This site asks a binder to cover an oily patch without burying the charges around it unpaired. The target, a bacterial DUF721 domain-containing protein, offers a helical face where leucine and alanine lie among glutamines, lysines and acidic residues, with charged loops alongside. The binder is a nanobody of 115 residues.

Target sequence: MFEPAKNFMFTATSKYKLDDVAMGALICERTRRLIAADYPNFSALWAPLKFKSGSLTIRAQGSSGAELFMQTQTLLLKIQALDLPEKVEHIKIVKV

Starting nanobody: EVQLVESGGGLVQTGDSLRLSCAASGSTFNIAVMAWFRQAPGKQRELVARVTSKGSLVYADFAKVRFTISRDTAKQTVYLQMSSLRPEDTAVYYCAVVNGRNVYWGQGTQVTVSS

The predicted pose of the binder on its target:
Amino acid sequence: MFEPAKNFMFTATSKYKLDDVAMGALICERTRRLIAADYPNFSALWAPLKFKSGSLTIRAQGSSGAELFMQTQTLLLKIQALDLPEKVEHIKIVKV
Amino acid sequence: EVQLVESGGGLVQTGDSLRLSCAASGSTFNIAVMAWFRQAPGKQRELVARVTSKGSLVYADFAKVRFTISRDTAKQTVYLQMSSLRPEDTAVYYCAVVNGRNVYWGQGTQVTVSS
């Protein structure tokens, strides 16, 4: 009679169990990379700052805030396509 | 390249229901997100709801109770079931998809809710 040894299993789903600080940093970094790829002229001007409760805050320098405002819906969809561990529901713009 | 065909808009009364449809065709190899947005006169376009290829859902606050998004993966079609319609739901409703890294927008379908 065969009784196989029980193997330790490390599940891939634990890869996304981050605390709130690490989760926010991940979402902001993924957004920063997306901005650099798809909006290169604005990558130094649009800075993801924080994520809380479905809200992603992006700081925009000077007049680039008007362009971010016009791009908000398209950028939101691109972010949602990144398959992030938390749902980004809207973008909040902070101008400087 | 993706083509979007929207249908189901129209004029309805307060309290009515309406079902919007949007079919995606063409190079639909990597549709990661299908979504509905709306734009009322003088307002910015706003998200109503979206569904991902893995079935993850987001609703705007105004839509959470009264609207239901769904997708038929075989037909690459997204639906928006709207119930208990109010005059403030009057808008052009836009289908949007993310296919690969590109975002495609439909031409929009008018929904008008009379009091």

All structures and binding outcomes here come from computation, and none has been measured. Numbering runs sequentially along each chain rather than following an antibody scheme. Every swap is in the nanobody, and each trial is compared with the parent, the best design up to that point.

At the start, the binder's Phe37, Val98, Val103 and Trp105 surround target Leu77. Toward the edges, binder Arg101 pairs with target Asp38, and binder Lys54 with target Asp83.

## Trial 1: V58L and Y59F

What V58L with Y59F produces is much tighter predicted binding. In CDR2, Val58 lies against target Lys87 and Glu89, whereas Leu58 keeps only Glu89. Position 59 has no lasting target contact with or without its hydroxyl. These contacts do not explain the gain, and neither swap can be credited alone. Both carry forward.

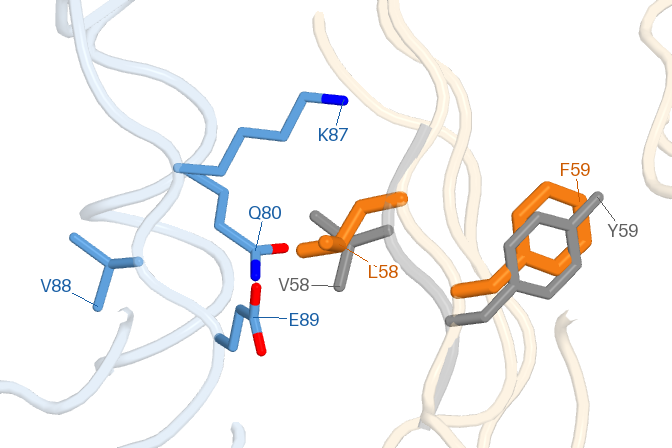
V58L and Y59F near target Gln80, Lys87, Val88 and Glu89, with old side chains gray, new ones orange and target residues blue. In every panel, a dashed line is a polar contact in that particular model; the text counts only contacts that most of the models share.

## Trial 2: R50L and S56D

Judged against the parent, R50L with S56D confers greatly diminished predicted binding. Both CDR2 positions keep their neighbours: Leu50 meets target Gln80, and Asp56 only grazes target Lys87. Binder Val33 gains Gln80, but Val98 loses target Ala81 and Trp105 loses a hydrogen bond to target Thr74, suggesting a shift across the helix. The parent stays.

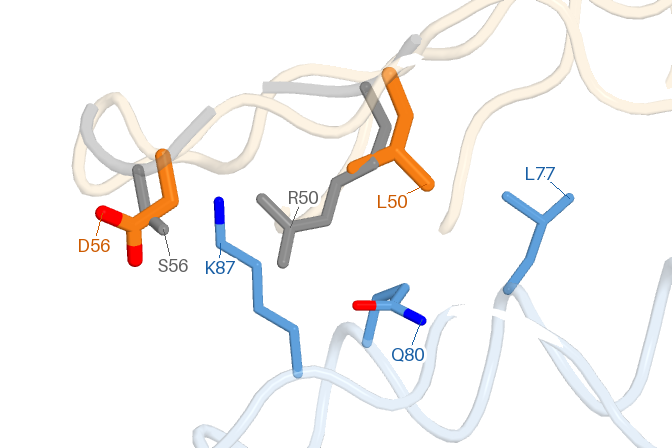
R50L and S56D with target Leu77, Gln80 and Lys87.

## Trial 3: L57E

The short version for L57E: likely no change in predicted binding. Like Leu57, Glu57 makes a backbone hydrogen bond to target Lys87. A main-chain bond needs no particular side chain, which may be why this CDR2 position tolerates a new charge. The swap is not kept.

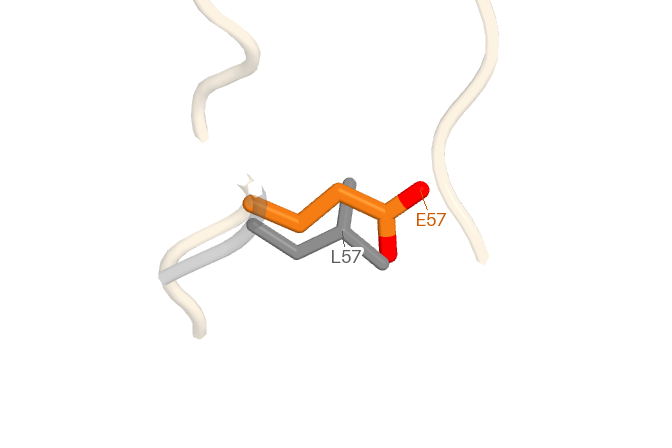
L57E, with no target residue close enough to draw.

## Trial 4: A32G and R101N

After A32G and R101N, the binder is predicted to hold the target far more loosely than the parent does. Ala32 in CDR1 only brushes target Ala81, while Arg101 in CDR3 has a salt bridge to target Asp38 and a backbone hydrogen bond to target Lys78. The variant cannot be placed reliably. Neutral asparagine cannot form that salt bridge, though glycine may also loosen CDR1. Both are dropped.

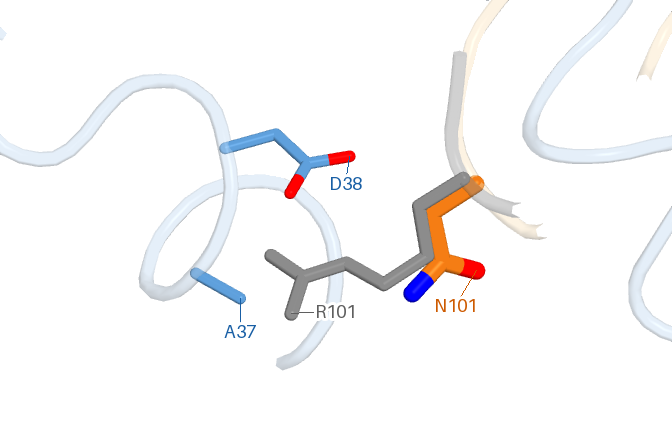
R101N laid onto the parent's pose, near target Ala37 and Asp38.

## Trial 5: V103A

The sequence containing V103A is predicted to bind more tightly. Val103 in CDR3 touches target Thr74, Leu77 and Lys78; alanine keeps only Lys78, and binder Trp105 also loses Leu77. Lost contacts do not account for a gain, but a smaller side chain may relieve crowding against the helix. This design becomes the parent.

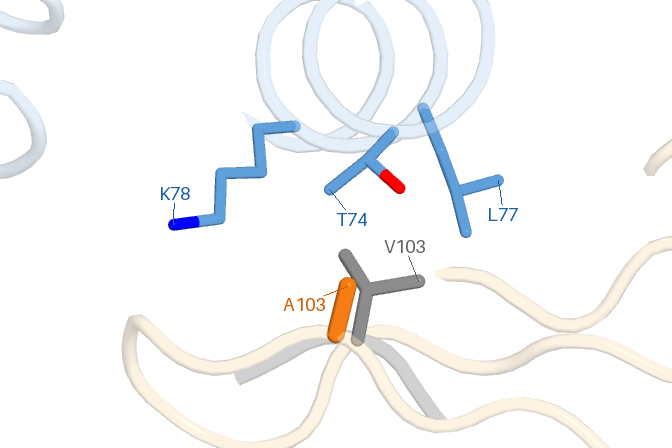
V103A beside target Thr74, Leu77 and Lys78.

## Trial 6: V98W and R101N

When V98W and R101N are introduced, predicted binding is greatly weakened, and no dependable complex emerges. Val98 in CDR3 rests on target Leu77 and Ala81, where tryptophan may not fit. Asparagine again removes the charge facing target Asp38, along with an arginine that in this parent also hydrogen-bonds to the backbone of target Ala37. Either swap could be responsible, and neither is kept.

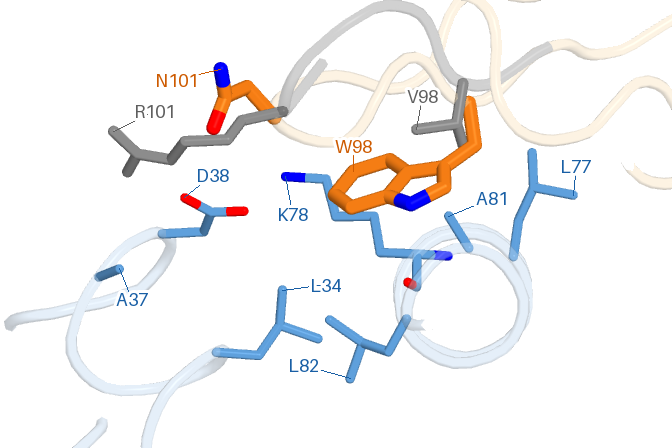
V98W and R101N laid onto the parent's pose, among target residues including Ala37, Asp38, Leu77, Lys78 and Ala81.

## Trial 7: A35T

What A35T produces is much weaker predicted binding. Ala35, at the end of CDR1, makes only glancing contact with target Leu77, yet the threonine variant has no reliable placement. With this the sole change, the likely reading is that a branched side chain lacks room here. Alanine stays.

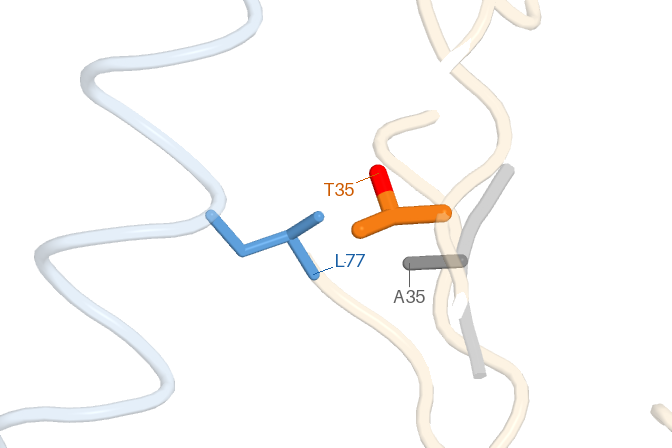
A35T next to target Leu77.

## Trial 8: T52G and R101Y

Judged against the parent, T52G with R101Y confers much poorer predicted binding, leaving the docking uncertain. Thr52 in CDR2 only skims target Gln80. Tyrosine offers length and a hydroxyl, but lacks the positive charge with which Arg101 meets target Asp38. That loss is a plausible cause, although the glycine's share is unknown. Both are discarded.

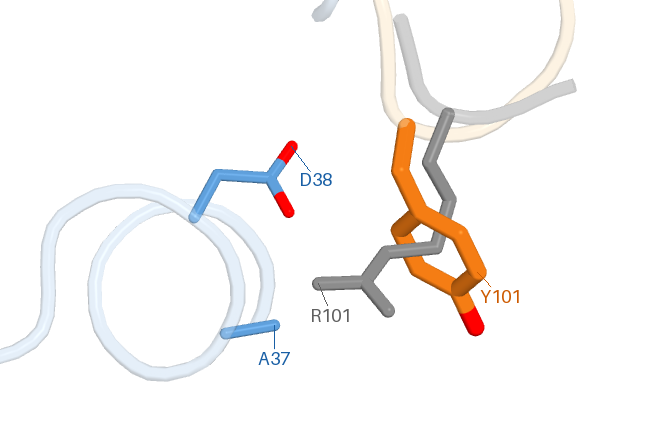
R101Y laid onto the parent's pose, near target Ala37 and Asp38.

## Trial 9: L57F and A96I

The short version for L57F with A96I: predicted binding is far worse, with no trustworthy pose. Leu57 reaches target Lys87 through its backbone, and Ala96, at the base of CDR3, just grazes target Leu77. Since position 57 accepts glutamate, crowding by Ile96 is an appealing explanation, but the phenylalanine is not cleared. The parent stands.

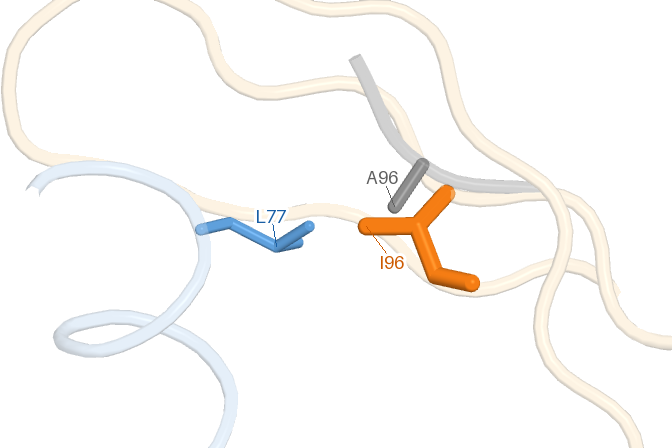
A96I next to target Leu77.

## Trial 10: R50T and L58H

After R50T and L58H, the binder is expected to hold on about as tightly as the parent. Thr50 still meets target Gln80, while His58 keeps target Lys87 but not Glu89, both of which Leu58 touches in this parent.

The binder loses the Lys54 salt bridge to target Asp83 and the Leu57 backbone bond to Lys87. In exchange, its Thr52 touches Asp83, its Ser56 hydrogen-bonds to Asp83, and its Asp61 makes a backbone hydrogen bond to Glu89. The trades appear to balance, and the parent is retained.

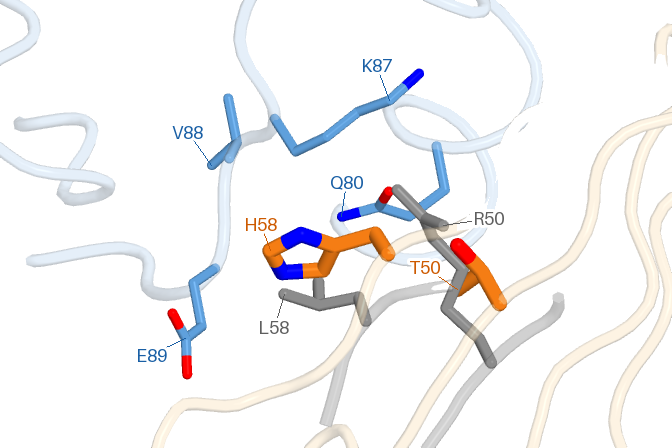
R50T and L58H with target Gln80, Lys87, Val88 and Glu89.

## Trial 11: R50N and L58T

The sequence containing R50N and L58T binds more loosely in the prediction. Asn50 keeps contact with target Gln80 and adds a hydrogen bond to it, while Thr58 holds target Lys87 but loses Glu89. His58 gives up the same contact without a net cost, so the difference may be that no compensating bonds to the target's loops appear here. Neither swap is kept.

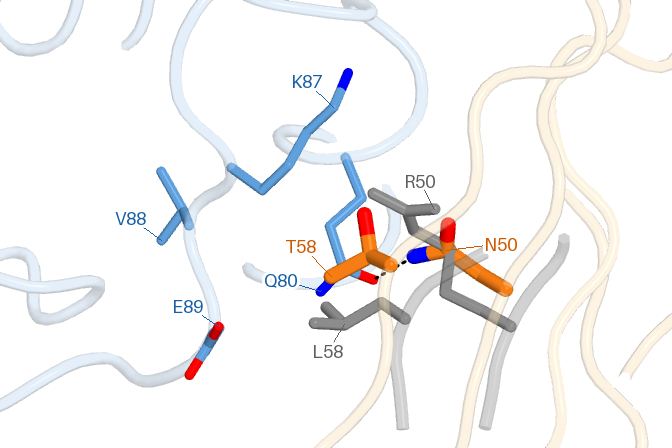
R50N and L58T with target Gln80, Lys87, Val88 and Glu89.

## Trial 12: A96T and V98L

When A96T and V98L enter the parent, predicted binding is sharply weakened. Thr96 now presses on target Leu77, and Leu98 keeps Leu77 while trading target Ala81 for Lys78. Binder Asp61 also comes near the like charge of target Glu89. Added bulk around Leu77 may push the helix out of its seat, but the two swaps cannot be separated. Both are dropped.

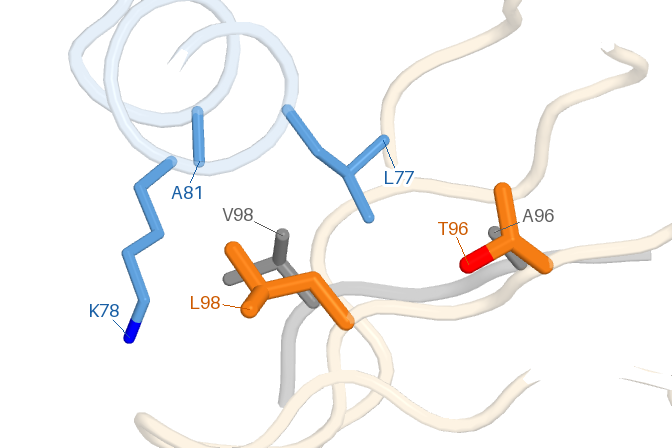
A96T and V98L against target Leu77, Lys78 and Ala81.

## Trial 13: A35L and K54P

What A35L with K54P produces is far weaker predicted binding and no well-defined complex. Leucine enlarges the small residue beside target Leu77, while proline removes the Lys54 salt bridge to target Asp83 and constrains CDR2. Trial 10 loses that bridge without net harm, so crowding or a distorted loop seems more likely. The parent is unchanged.

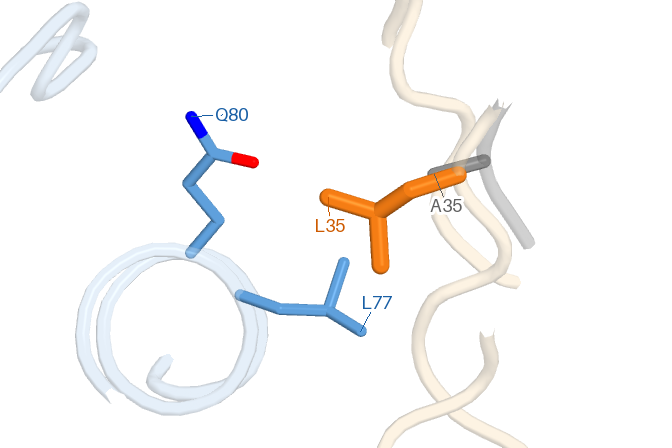
A35L laid onto the parent's pose, near target Leu77 and Gln80.

## Trial 14: A35V and S56P

Judged against the parent, A35V with S56P confers heavily diminished predicted binding, again without a reliable placement. Ala35 and Ser56 only brush target Leu77 and Lys87, respectively. Valine has threonine's branched shape and may crowd the site similarly, though proline could also bend CDR2. Neither carries forward.

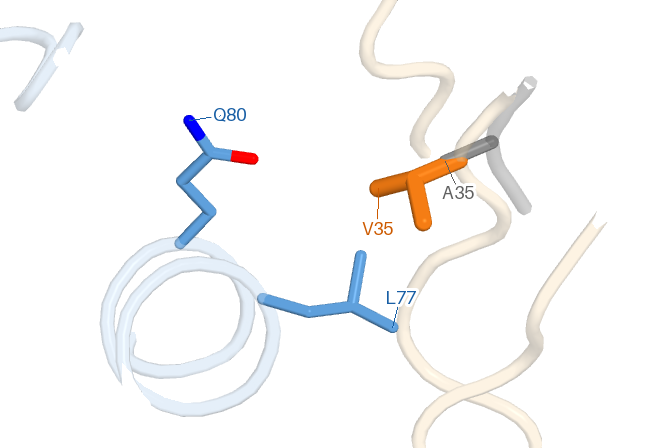
A35V laid onto the parent's pose, near target Leu77 and Gln80.

## Trial 15: L58Y and R101Q

The short version for L58Y with R101Q: much worse predicted binding, and an unresolved pose. Tyrosine puts a large ring where Leu58 lies against target Lys87 and Glu89. Glutamine can donate hydrogen bonds but cannot replace the Arg101 salt bridge to target Asp38. This fits the other trials at 101, all of which carry a second swap. The parent stays.

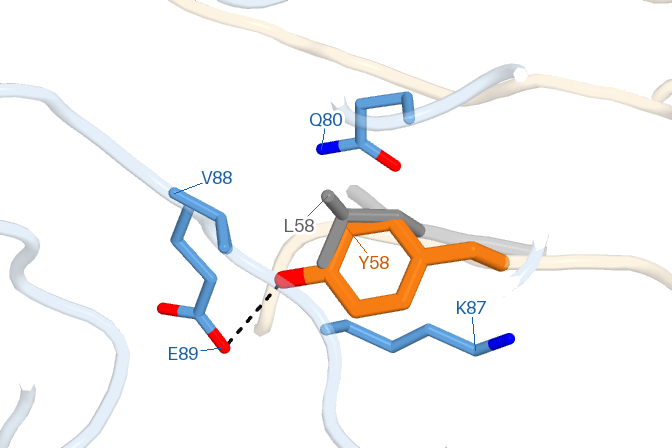
L58Y with target Gln80, Lys87, Val88 and Glu89.

## Trial 16: F29S and L57I

After F29S and L57I, the modelled binder holds the target more loosely than the parent does. Position 29 in CDR1 has no persistent target contact before or after, and Ile57 preserves the backbone bond to target Lys87. Binder Asp61 approaches target Glu89. That repulsion, or loss of the phenylalanine's support for CDR1, might contribute, but the contacts settle little. Both are discarded.

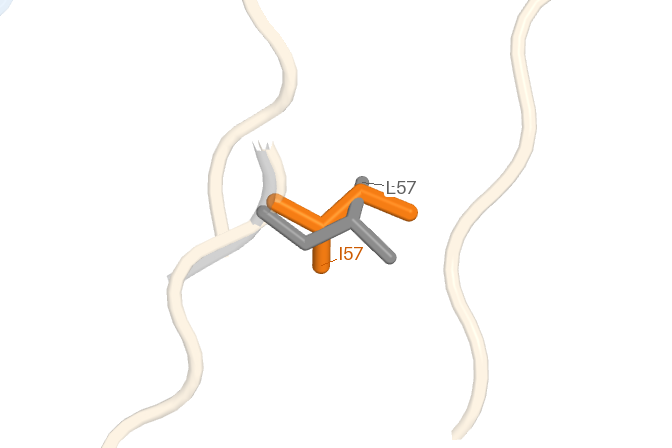
L57I, with no target residue near enough to show.

## Trial 17: L57E and A96G

The sequence containing L57E and A96G is predicted to bind more tightly. Glu57 loses the backbone bond to target Lys87, and Gly96, like alanine, only grazes target Leu77. Binder Val33 gains target Gln80 and binder Phe37 gains target Leu76, while binder Leu58 loses target Glu89 and Asp61 moves near that same acid.

Removing a methyl group may let the helix settle closer. L57E alone is neutral in an earlier parent, which points toward A96G, but the glycine is never tested alone. Both swaps join the parent.

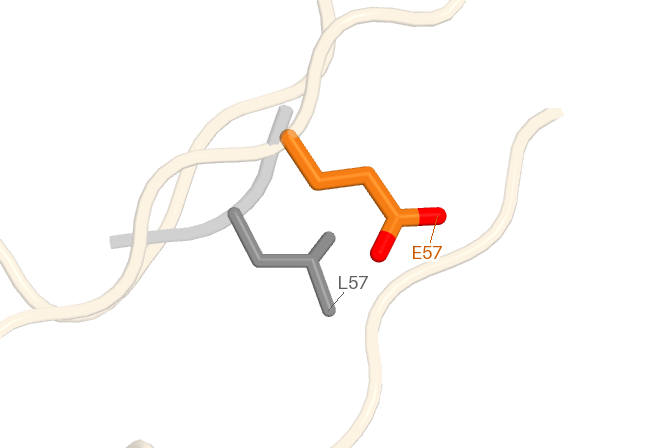
L57E, with no target residue within drawing range.

## Trial 18: A35I

When A35I is introduced, predicted binding is severely weakened. Ala35 just reaches target Leu77, and the isoleucine variant yields no credible complex. Polar threonine and nonpolar isoleucine each fare badly as lone swaps, suggesting that size or branching matters more than polarity. Alanine is retained.

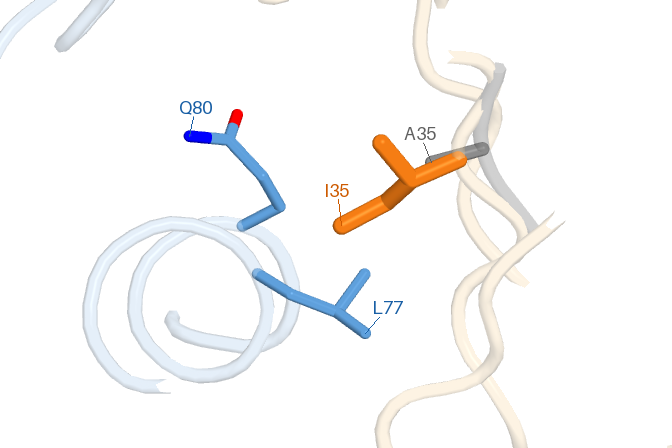
A35I laid onto the parent's pose, near target Leu77 and Gln80.

## Trial 19: A103K

What A103K produces is much weaker predicted binding, with no secure placement. In this parent, Ala103 sits against target Leu77 and Lys78. Lysine brings length to an apparently tight spot and a positive charge next to another, so both crowding and repulsion are plausible. The swap is dropped.

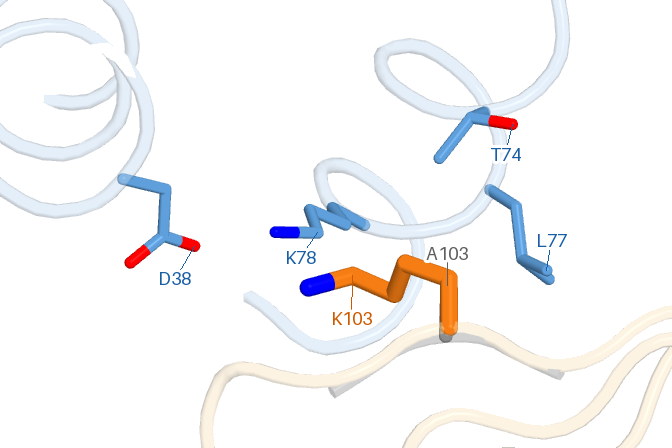
A103K laid onto the parent's pose, with target Asp38, Thr74, Leu77 and Lys78.

## The best design

The best design comes from trial 17 and carries L57E, V58L, Y59F, A96G and V103A. Its predicted binding is far better than that of the starting nanobody, and its interface is modelled with confidence.

Final nanobody: EVQLVESGGGLVQTGDSLRLSCAASGSTFNIAVMAWFRQAPGKQRELVARVTSKGSELFADFAKVRFTISRDTAKQTVYLQMSSLRPEDTAVYYCGVVNGRNAYWGQGTQVTVSS

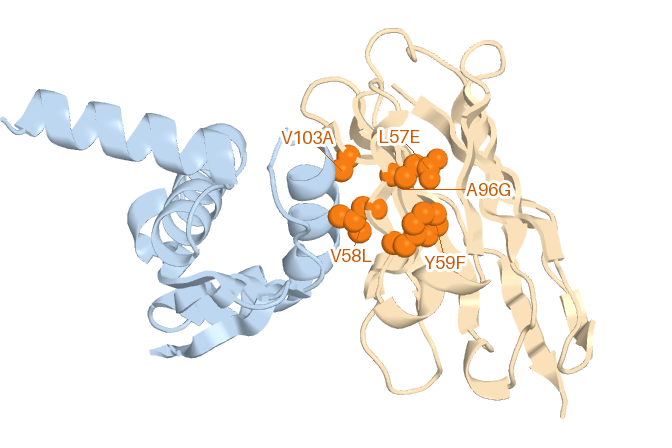
The final complex, target pale blue and binder pale orange, with side chains that differ from the start shown as orange spheres.

## What this target wants

The predictions favor a close nonpolar seat for target Leu77, built from binder Phe37, Val98, Ala103 and Trp105. Binder Val33 and Val98 cover target Ala81, while Arg45 and Trp105 meet target Gln73, and Trp105 hydrogen-bonds to target Thr74. Beside this core, the favored binder side chains are small: alanine at 35 and 103 and, less certainly, glycine at 96.

At the rim, the predictions favor binder Arg101 opposite target Asp38, although its role is never isolated. CDR2 has more latitude. The final binder sets Arg50 against target Gln80, Lys54 against Asp83 and Leu58 against Lys87, but a rearranged polar network does about as well, and position 57 accepts glutamate.

The clearest things to avoid are added bulk at binder position 35 and lysine at 103. Larger residues at 96 or 98, neutral replacements at 101 and prolines in CDR2 also accompany large predicted losses, though only in paired swaps. Overall, the predictions favor leaving room for the target's helix over adding contacts to it.